Q: The target is a DUF7668 domain-containing protein from Bacillus.

Target sequence: MNQNETKEIIITSLKPIIQNLVDDNLSILSSNSQIESELTEQDIIEEINLYPGTMTLPPDNAYHNWDKTIHLFEKDKPIKVENLTLTDHLDFDLFFDNKLSDLTLQCNIYEDNHSNLSIKIENIHVL

Starting minibinder sequence: RITEYVYKAKPSNLDYLLRKAGEPETFEEDGNTVRVYERGRYRYRIEQFERDGQLYLRIILERIN

A model of the two together, with the target as the first chain:
Amino acid sequence: MNQNETKEIIITSLKPIIQNLVDDNLSILSSNSQIESELTEQDIIEEINLYPGTMTLPPDNAYHNWDKTIHLFEKDKPIKVENLTLTDHLDFDLFFDNKLSDLTLQCNIYEDNHSNLSIKIENIHVL
Amino acid sequence: RITEYVYKAKPSNLDYLLRKAGEPETFEEDGNTVRVYERGRYRYRIEQFERDGQLYLRIILERIN
Repeated sequence: MNQNETKEIIITSLKPIIQNLVDDNLSILSSNSQIESELTEQDIIEEINLYPGTMTLPPDNAYHNWDKTIHLFEKDKPIKVENLTLTDHLDFDLFFDNKLSDLTLQCNIYEDNHSNLSIKIENIHVL
Repeated sequence: RITEYVYKAKPSNLDYLLRKAGEPETFEEDGNTVRVYERGRYRYRIEQFERDGQLYLRIILERIN
């Protein structure tokens, strides 16, 4: 799978996660196993509520603005967790009041045995 | 709570982190370039080193409030 195909798969998986954050549907994220076990829904709510303004959907181009609003970091050594392999870390800058913010969503990217990607929220905080 | 990440890094990854860090305290430790700063509720330590021509970043993150 080439790099552009991988990026498109990441974006496709990320968009629903962002939509659910904006819509305050954290229980959906939890039920889909999209939040790391060390992070709670309350941790996420607290960070979002402390940030001034109202979280809004990013413009579509924010998902394609690699190395500006969305950043991919490759793990030095992939880590196997059950049937998944943790391969990368993703930073995505969130939008508040339709403006780019410094509140950043940090995610782990996992690959299964069939090369399917899944994303779990690891943290959310000001960078 | 302390979290540590080690990444095989591209130059753009370092550029991004440095833009976020602003004016960090910078020093050399054991041949590694180390940058320390606080942002929001976190203290960051970014260690930059190379192995076999590959740039690596060790990022240590501590929540402080």

A: None of these binders has been made or tested, so every structure and every effect on binding is a prediction.

Q: What happens with Tyr16 to Asn, in the binder's helix?

A: It is expected to reduce affinity sharply. Tyr16 lies against the target's His71, Phe73, Asp91 and Leu127 and hydrogen-bonds to Asp91. With Asn, the binder cannot be placed reliably, probably because a small amide covers much less surface than the ring. The starting design remains the parent sequence, the best so far, on which each candidate is built.

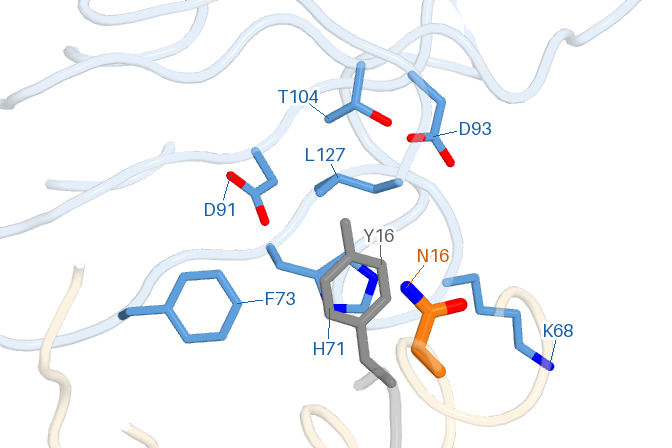
Binder Tyr16 to Asn, with the old side chain in gray, the new one in orange, and target residues including His71, Phe73 and Asp91 in blue. In every panel, a dashed line is a polar contact in that particular model; the text counts only contacts that most of the models share.

Q: How about Tyr5 to Asn in the binder's first strand, with Tyr44 to Ile in its fourth?

A: This pair is expected to enhance affinity greatly, and the candidate becomes the parent sequence. Tyr5 touches and hydrogen-bonds to target Glu122, whereas Asn5 bonds to target Lys75. Ile44 gives up the tyrosine's contacts with target His125 and Leu127. A compact amide may suit the charged surface facing position 5, but the two effects cannot be separated here.

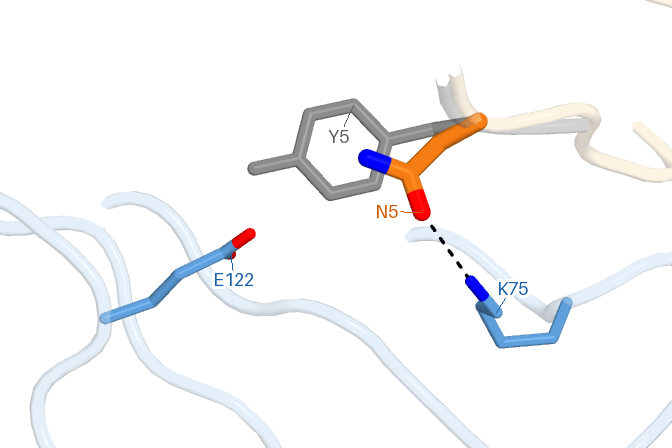
Binder Tyr5 to Asn beside target Lys75 and Glu122.

Q: And Leu17 to Ile with Arg19 to Phe, both in the helix?

A: Predicted affinity is about the same, so neither is kept. Ile17 meets target Phe73 as Leu does, consistent with their similar hydrophobic character. Arg19 only grazes target Asp67, Lys68 and His71, and Phe19 finds no lasting partner.

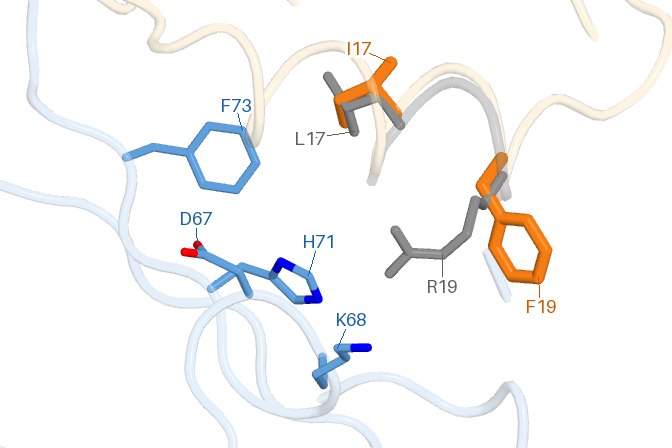
Binder Leu17 to Ile and Arg19 to Phe, with target Asp67, Lys68, His71 and Phe73.

Q: What does Asn13 to Phe do in that helix?

A: A large drop in affinity is expected, and the parent sequence stands. Asn13 hydrogen-bonds to the backbone of target Leu72 and rests against target Phe73. The candidate has no dependable binding arrangement. Phe cannot make that bond, and its ring may be too bulky for the site.

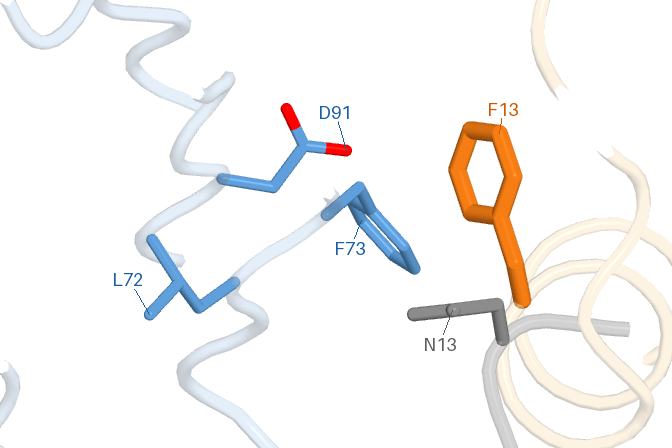
Binder Asn13 to Phe near target Leu72, Phe73 and Asp91.

Q: What about Asn5 to Tyr, together with Arg35 to Tyr in the third strand?

A: They are expected to reduce affinity greatly, and both are dropped. Position 5 trades its bond to target Lys75 for the earlier contacts with target Glu122, while position 35 has no stable target contact either way. This suggests that Asn is preferable at 5, though Tyr35 could act through the binder's fold.

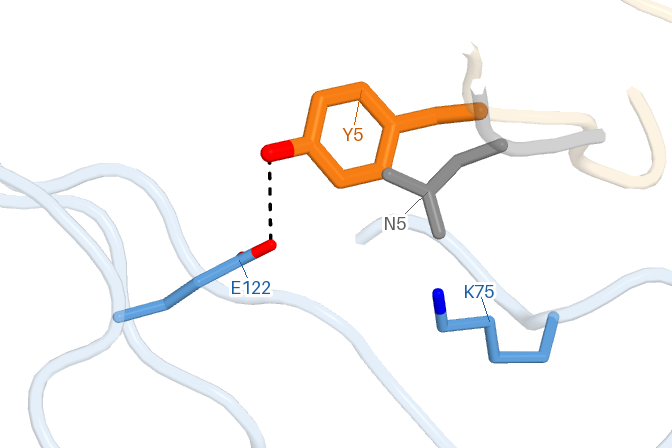
Binder Asn5 to Tyr with target Lys75 and Glu122.

Q: How does Arg1 to Pro fare, at the binder's N-terminus?

A: It leaves predicted affinity essentially unchanged and is not adopted. Arg1 merely brushes target Glu38, so little seems to be lost when Pro makes no regular contact.

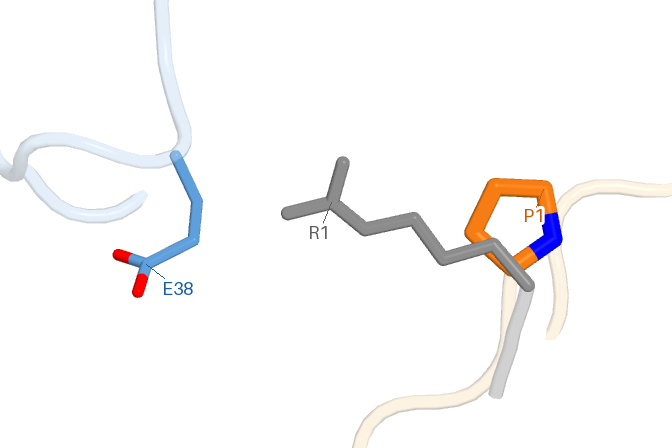
Binder Arg1 to Pro near target Glu38.

Q: What follows from Tyr37 to Leu, in the third strand?

A: This replacement is expected to enhance affinity and joins the parent sequence. Tyr37 hardly reaches target Leu127, and Leu37 has no persistent target contact, so the local contacts do not explain the gain. Elsewhere, binder Asn5 adds a hydrogen bond to target Glu122 and binder Arg41 adds a salt bridge to target Glu46, while binder Arg39 loses its bond to the backbone of target Leu127. The binder may settle a little differently.

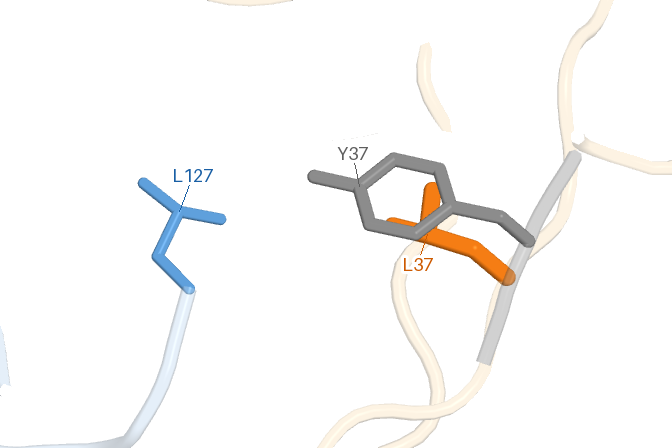
Binder Tyr37 to Leu near target Leu127.

Q: And Leu61 to Glu, in the fifth strand?

A: Enhanced affinity is expected, and Glu61 is carried forward. Leu simply leans on target His125, whereas Glu hydrogen-bonds to both His125 and target Gln106. A carboxylate probably suits this patch because it accepts hydrogen bonds from polar neighbors, which a hydrocarbon cannot do.

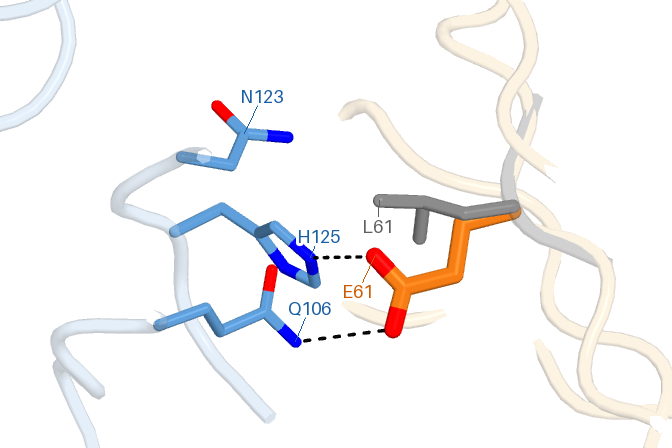
Binder Leu61 to Glu with target Gln106, Asn123 and His125.

Q: What if Lys8 to Met, in the first strand, is combined with Tyr16 to Asn?

A: The combination is expected to reduce affinity and is set aside. Met8 keeps the backbone hydrogen bond with target Glu74 and adds contact with target Asp76. Asn16 touches and bonds to target His71 but loses the ring's contacts with target Phe73 and Asp91. That loss is the likelier cause, given the earlier result for Asn16 alone.

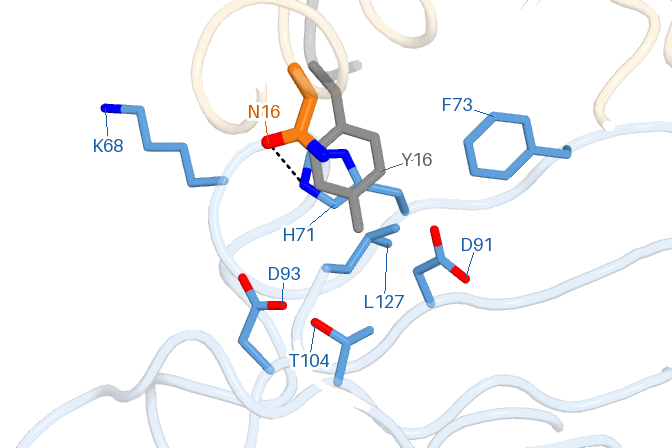
Binder Tyr16 to Asn among target residues including His71, Phe73 and Asp91.

Q: How does Tyr16 to Arg compare with the parent sequence?

A: Affinity is expected to fall, so Tyr stays. Arg forms salt bridges with target Asp91 and Asp93 and hydrogen bonds with target His71 and Thr104. However, binder positions 16 and 17 both lose touch with target Phe73. Covering that aromatic ring seems to matter more than adding polar bonds.

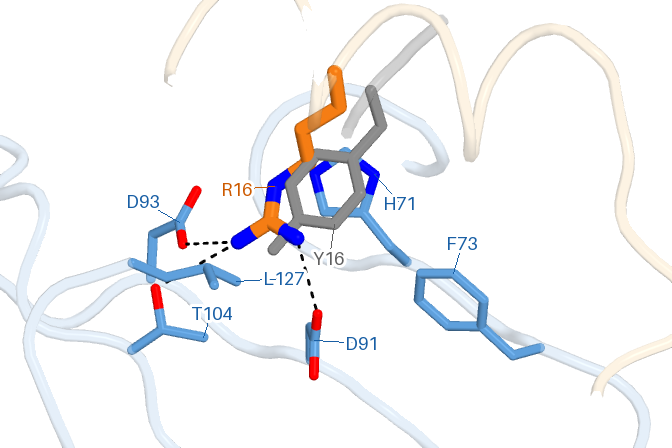
Binder Tyr16 to Arg with target His71, Phe73, Asp91, Asp93 and Thr104.

Q: What about Lys8 to Arg, plus Arg39 to Lys in the third strand?

A: No real change in affinity is predicted, and the parent sequence is retained. Both replacements preserve positive charge. Arg8 holds the backbone bond to target Glu74 and touches target Asp76, while Lys39 stays against target Leu127 but leaves Val126.

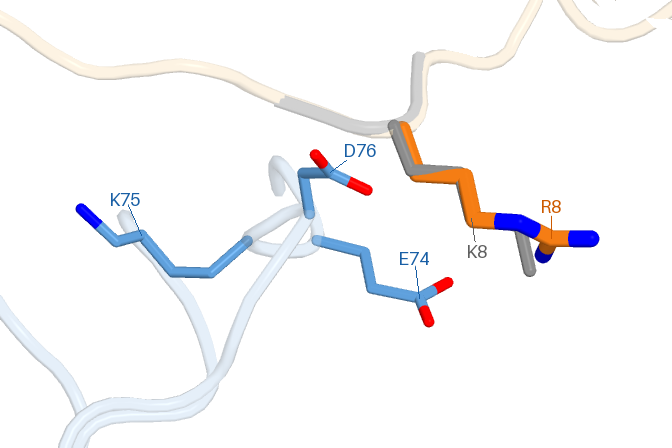
Binder Lys8 to Arg beside target Glu74, Lys75 and Asp76.

Q: What is the effect of Arg1 to Met?

A: Expected affinity holds level, and Met is not kept. In this parent sequence, Arg1 hydrogen-bonds to the backbone of target Glu122, whereas Met only skims target Glu38 and Asn123. A bond from a presumably mobile chain end may be worth little.

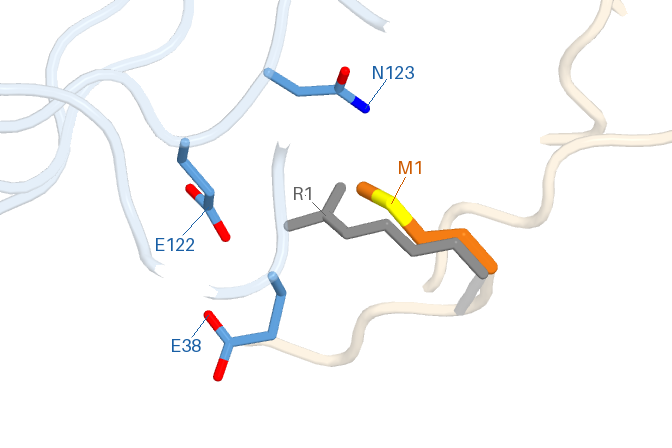
Binder Arg1 to Met near target Glu38, Glu122 and Asn123.

Q: And Asn13 to Gln with Arg39 to Lys?

A: Together they are expected to reduce affinity, so neither goes forward. Gln13 still bonds to the backbone of target Leu72 and touches Phe73, and Lys39 keeps contact with target Val126 and Leu127. These contacts do not account for the decline, though the neutral result of the previous candidate with Lys39 points toward Gln13.

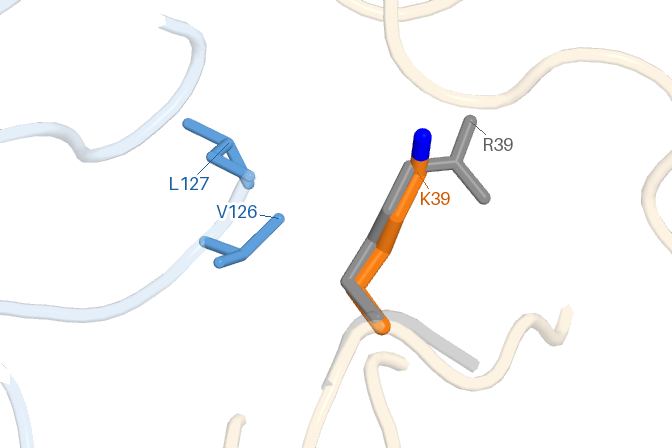
Binder Arg39 to Lys with target Val126 and Leu127.

Q: What does Ile60 to Thr do, in the fifth strand?

A: It is predicted to be neutral for affinity, and Ile remains. Neither side chain engages the target steadily, which may be why the added polarity makes little difference.

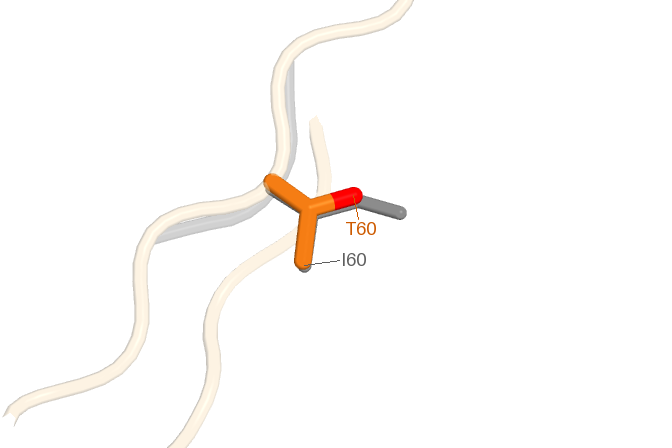
Binder Ile60 to Thr, with no target residue near enough to be drawn.

Q: How about Asn5 to Gln with Lys8 to Glu?

A: A steep reduction in affinity is expected, and the candidate is discarded. Gln5 keeps the bond to target Lys75 but exchanges target Glu122 for Asn108. Glu8 retains its backbone bond with target Glu74, yet brings a negative charge close to that acidic side chain. Binder Asn13 also loses its bond to target Leu72. Charge repulsion is a plausible cause, but neither replacement is isolated.

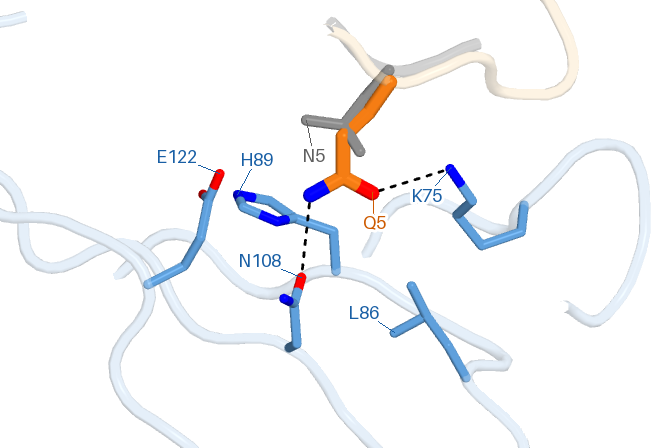
Binder Asn5 to Gln among target residues including Lys75, Asn108 and Glu122.

Q: What happens with Asn13 to Gln by itself?

A: It is expected to reduce affinity greatly, so Asn stays. Both amides bond to the backbone of target Leu72 and touch target Phe73, leaving no obvious explanation. Perhaps the extra methylene makes that geometry strained. Why the loss is milder alongside Lys39 is unclear.

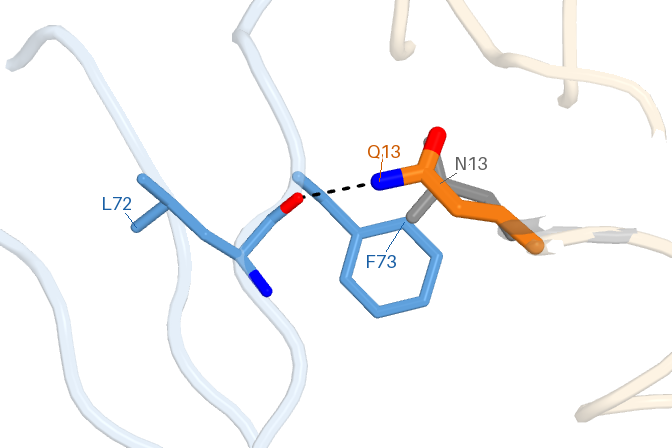
Binder Asn13 to Gln beside target Leu72 and Phe73.

Q: What about Tyr7 to Arg in the first strand and Tyr42 to Leu in the fourth?

A: Predicted affinity falls heavily, and both tyrosines are retained. Tyr7 nestles among target Phe73, Glu74, Lys75 and His89, hydrogen-bonding to His89. Tyr42 bonds to target Asn123 and lies against His125. The candidate has no trustworthy placement on the target, suggesting that at least one ring is an anchor.

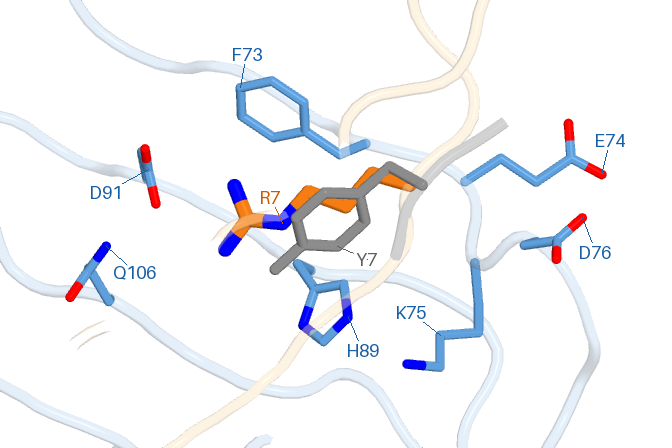
Binder Tyr7 to Arg among target residues including Phe73, Glu74, Lys75 and His89.

Q: And Arg1 to Asn with Arg19 to Asn?

A: Affinity is expected to stay much as it is, and the parent sequence carries on. Neither Asn has a consistent target partner. Losing the bond from Arg1 to target Glu122 and the glancing contacts of Arg19 appears to cost little, as with earlier replacements at these positions.

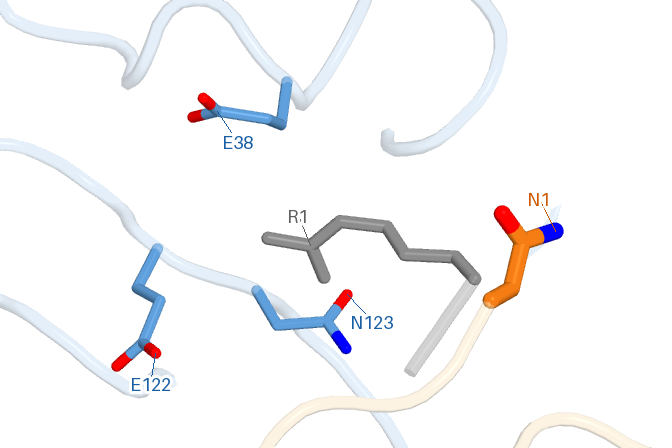
Binder Arg1 to Asn near target Glu38, Glu122 and Asn123.

Q: How does Tyr56 to Ile fare, in the fifth strand?

A: It makes no appreciable difference to predicted affinity and is not taken up. Tyr56 rests on target Asp76, which Ile scarcely reaches, so that contact seems dispensable.

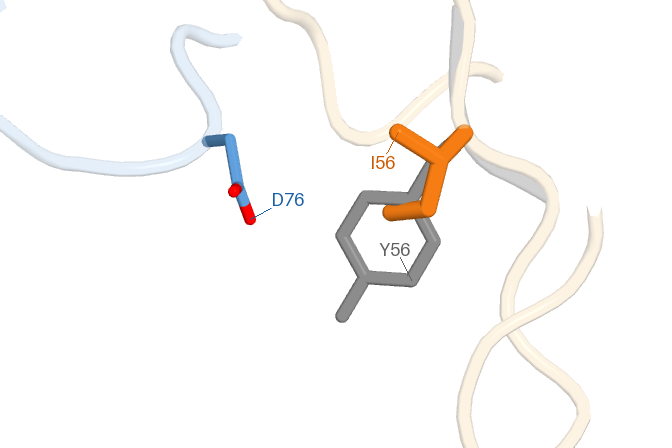
Binder Tyr56 to Ile beside target Asp76.

Q: Which candidate is best overall?

A: It is the one carrying Tyr5 to Asn, Tyr37 to Leu, Tyr44 to Ile and Leu61 to Glu. Together these are expected to enhance affinity greatly over the start, and the interface is predicted with confidence.

Final sequence: RITENVYKAKPSNLDYLLRKAGEPETFEEDGNTVRVLERGRYRIRIEQFERDGQLYLRIIEERIN

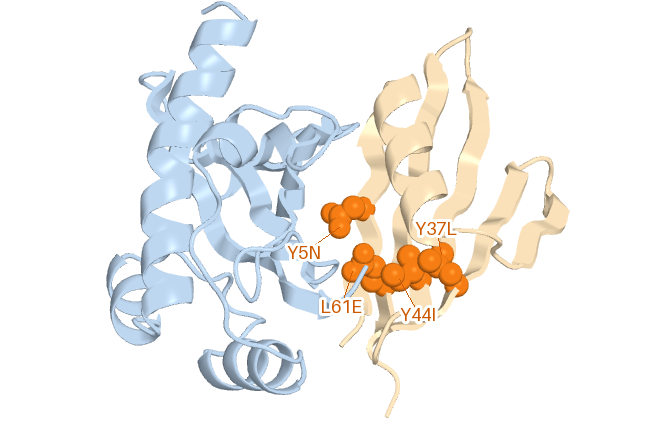
The whole final complex, with the target in pale blue, the binder in pale orange and the side chains that differ from the start as orange spheres.

Q: What does this target want from a binder?

A: The predictions favor a first strand whose backbone pairs with target Glu74 and Asp76, and a cluster of binder Tyr7, Asn13, Tyr16 and Leu17 around target Phe73. The clearest preferences are the short amide of Asn at 13 and the ring of Tyr at 16, while Leu or Ile serves at 17. Support for binder Tyr7 and Tyr42 comes only from replacing them together.

Around that cluster, they favor polar binder side chains: Glu61 facing target Gln106 and His125, and probably Asn5 facing target Lys75 and Glu122. Leu is preferred to Tyr at binder position 37 for unclear reasons, and positions 1, 19, 56 and 60 tolerate the replacements tried. The predictions argue against enlarging Asn13, against trading coverage of target Phe73 for polar bonds and, less certainly, against an acidic residue at binder position 8 beside target Glu74.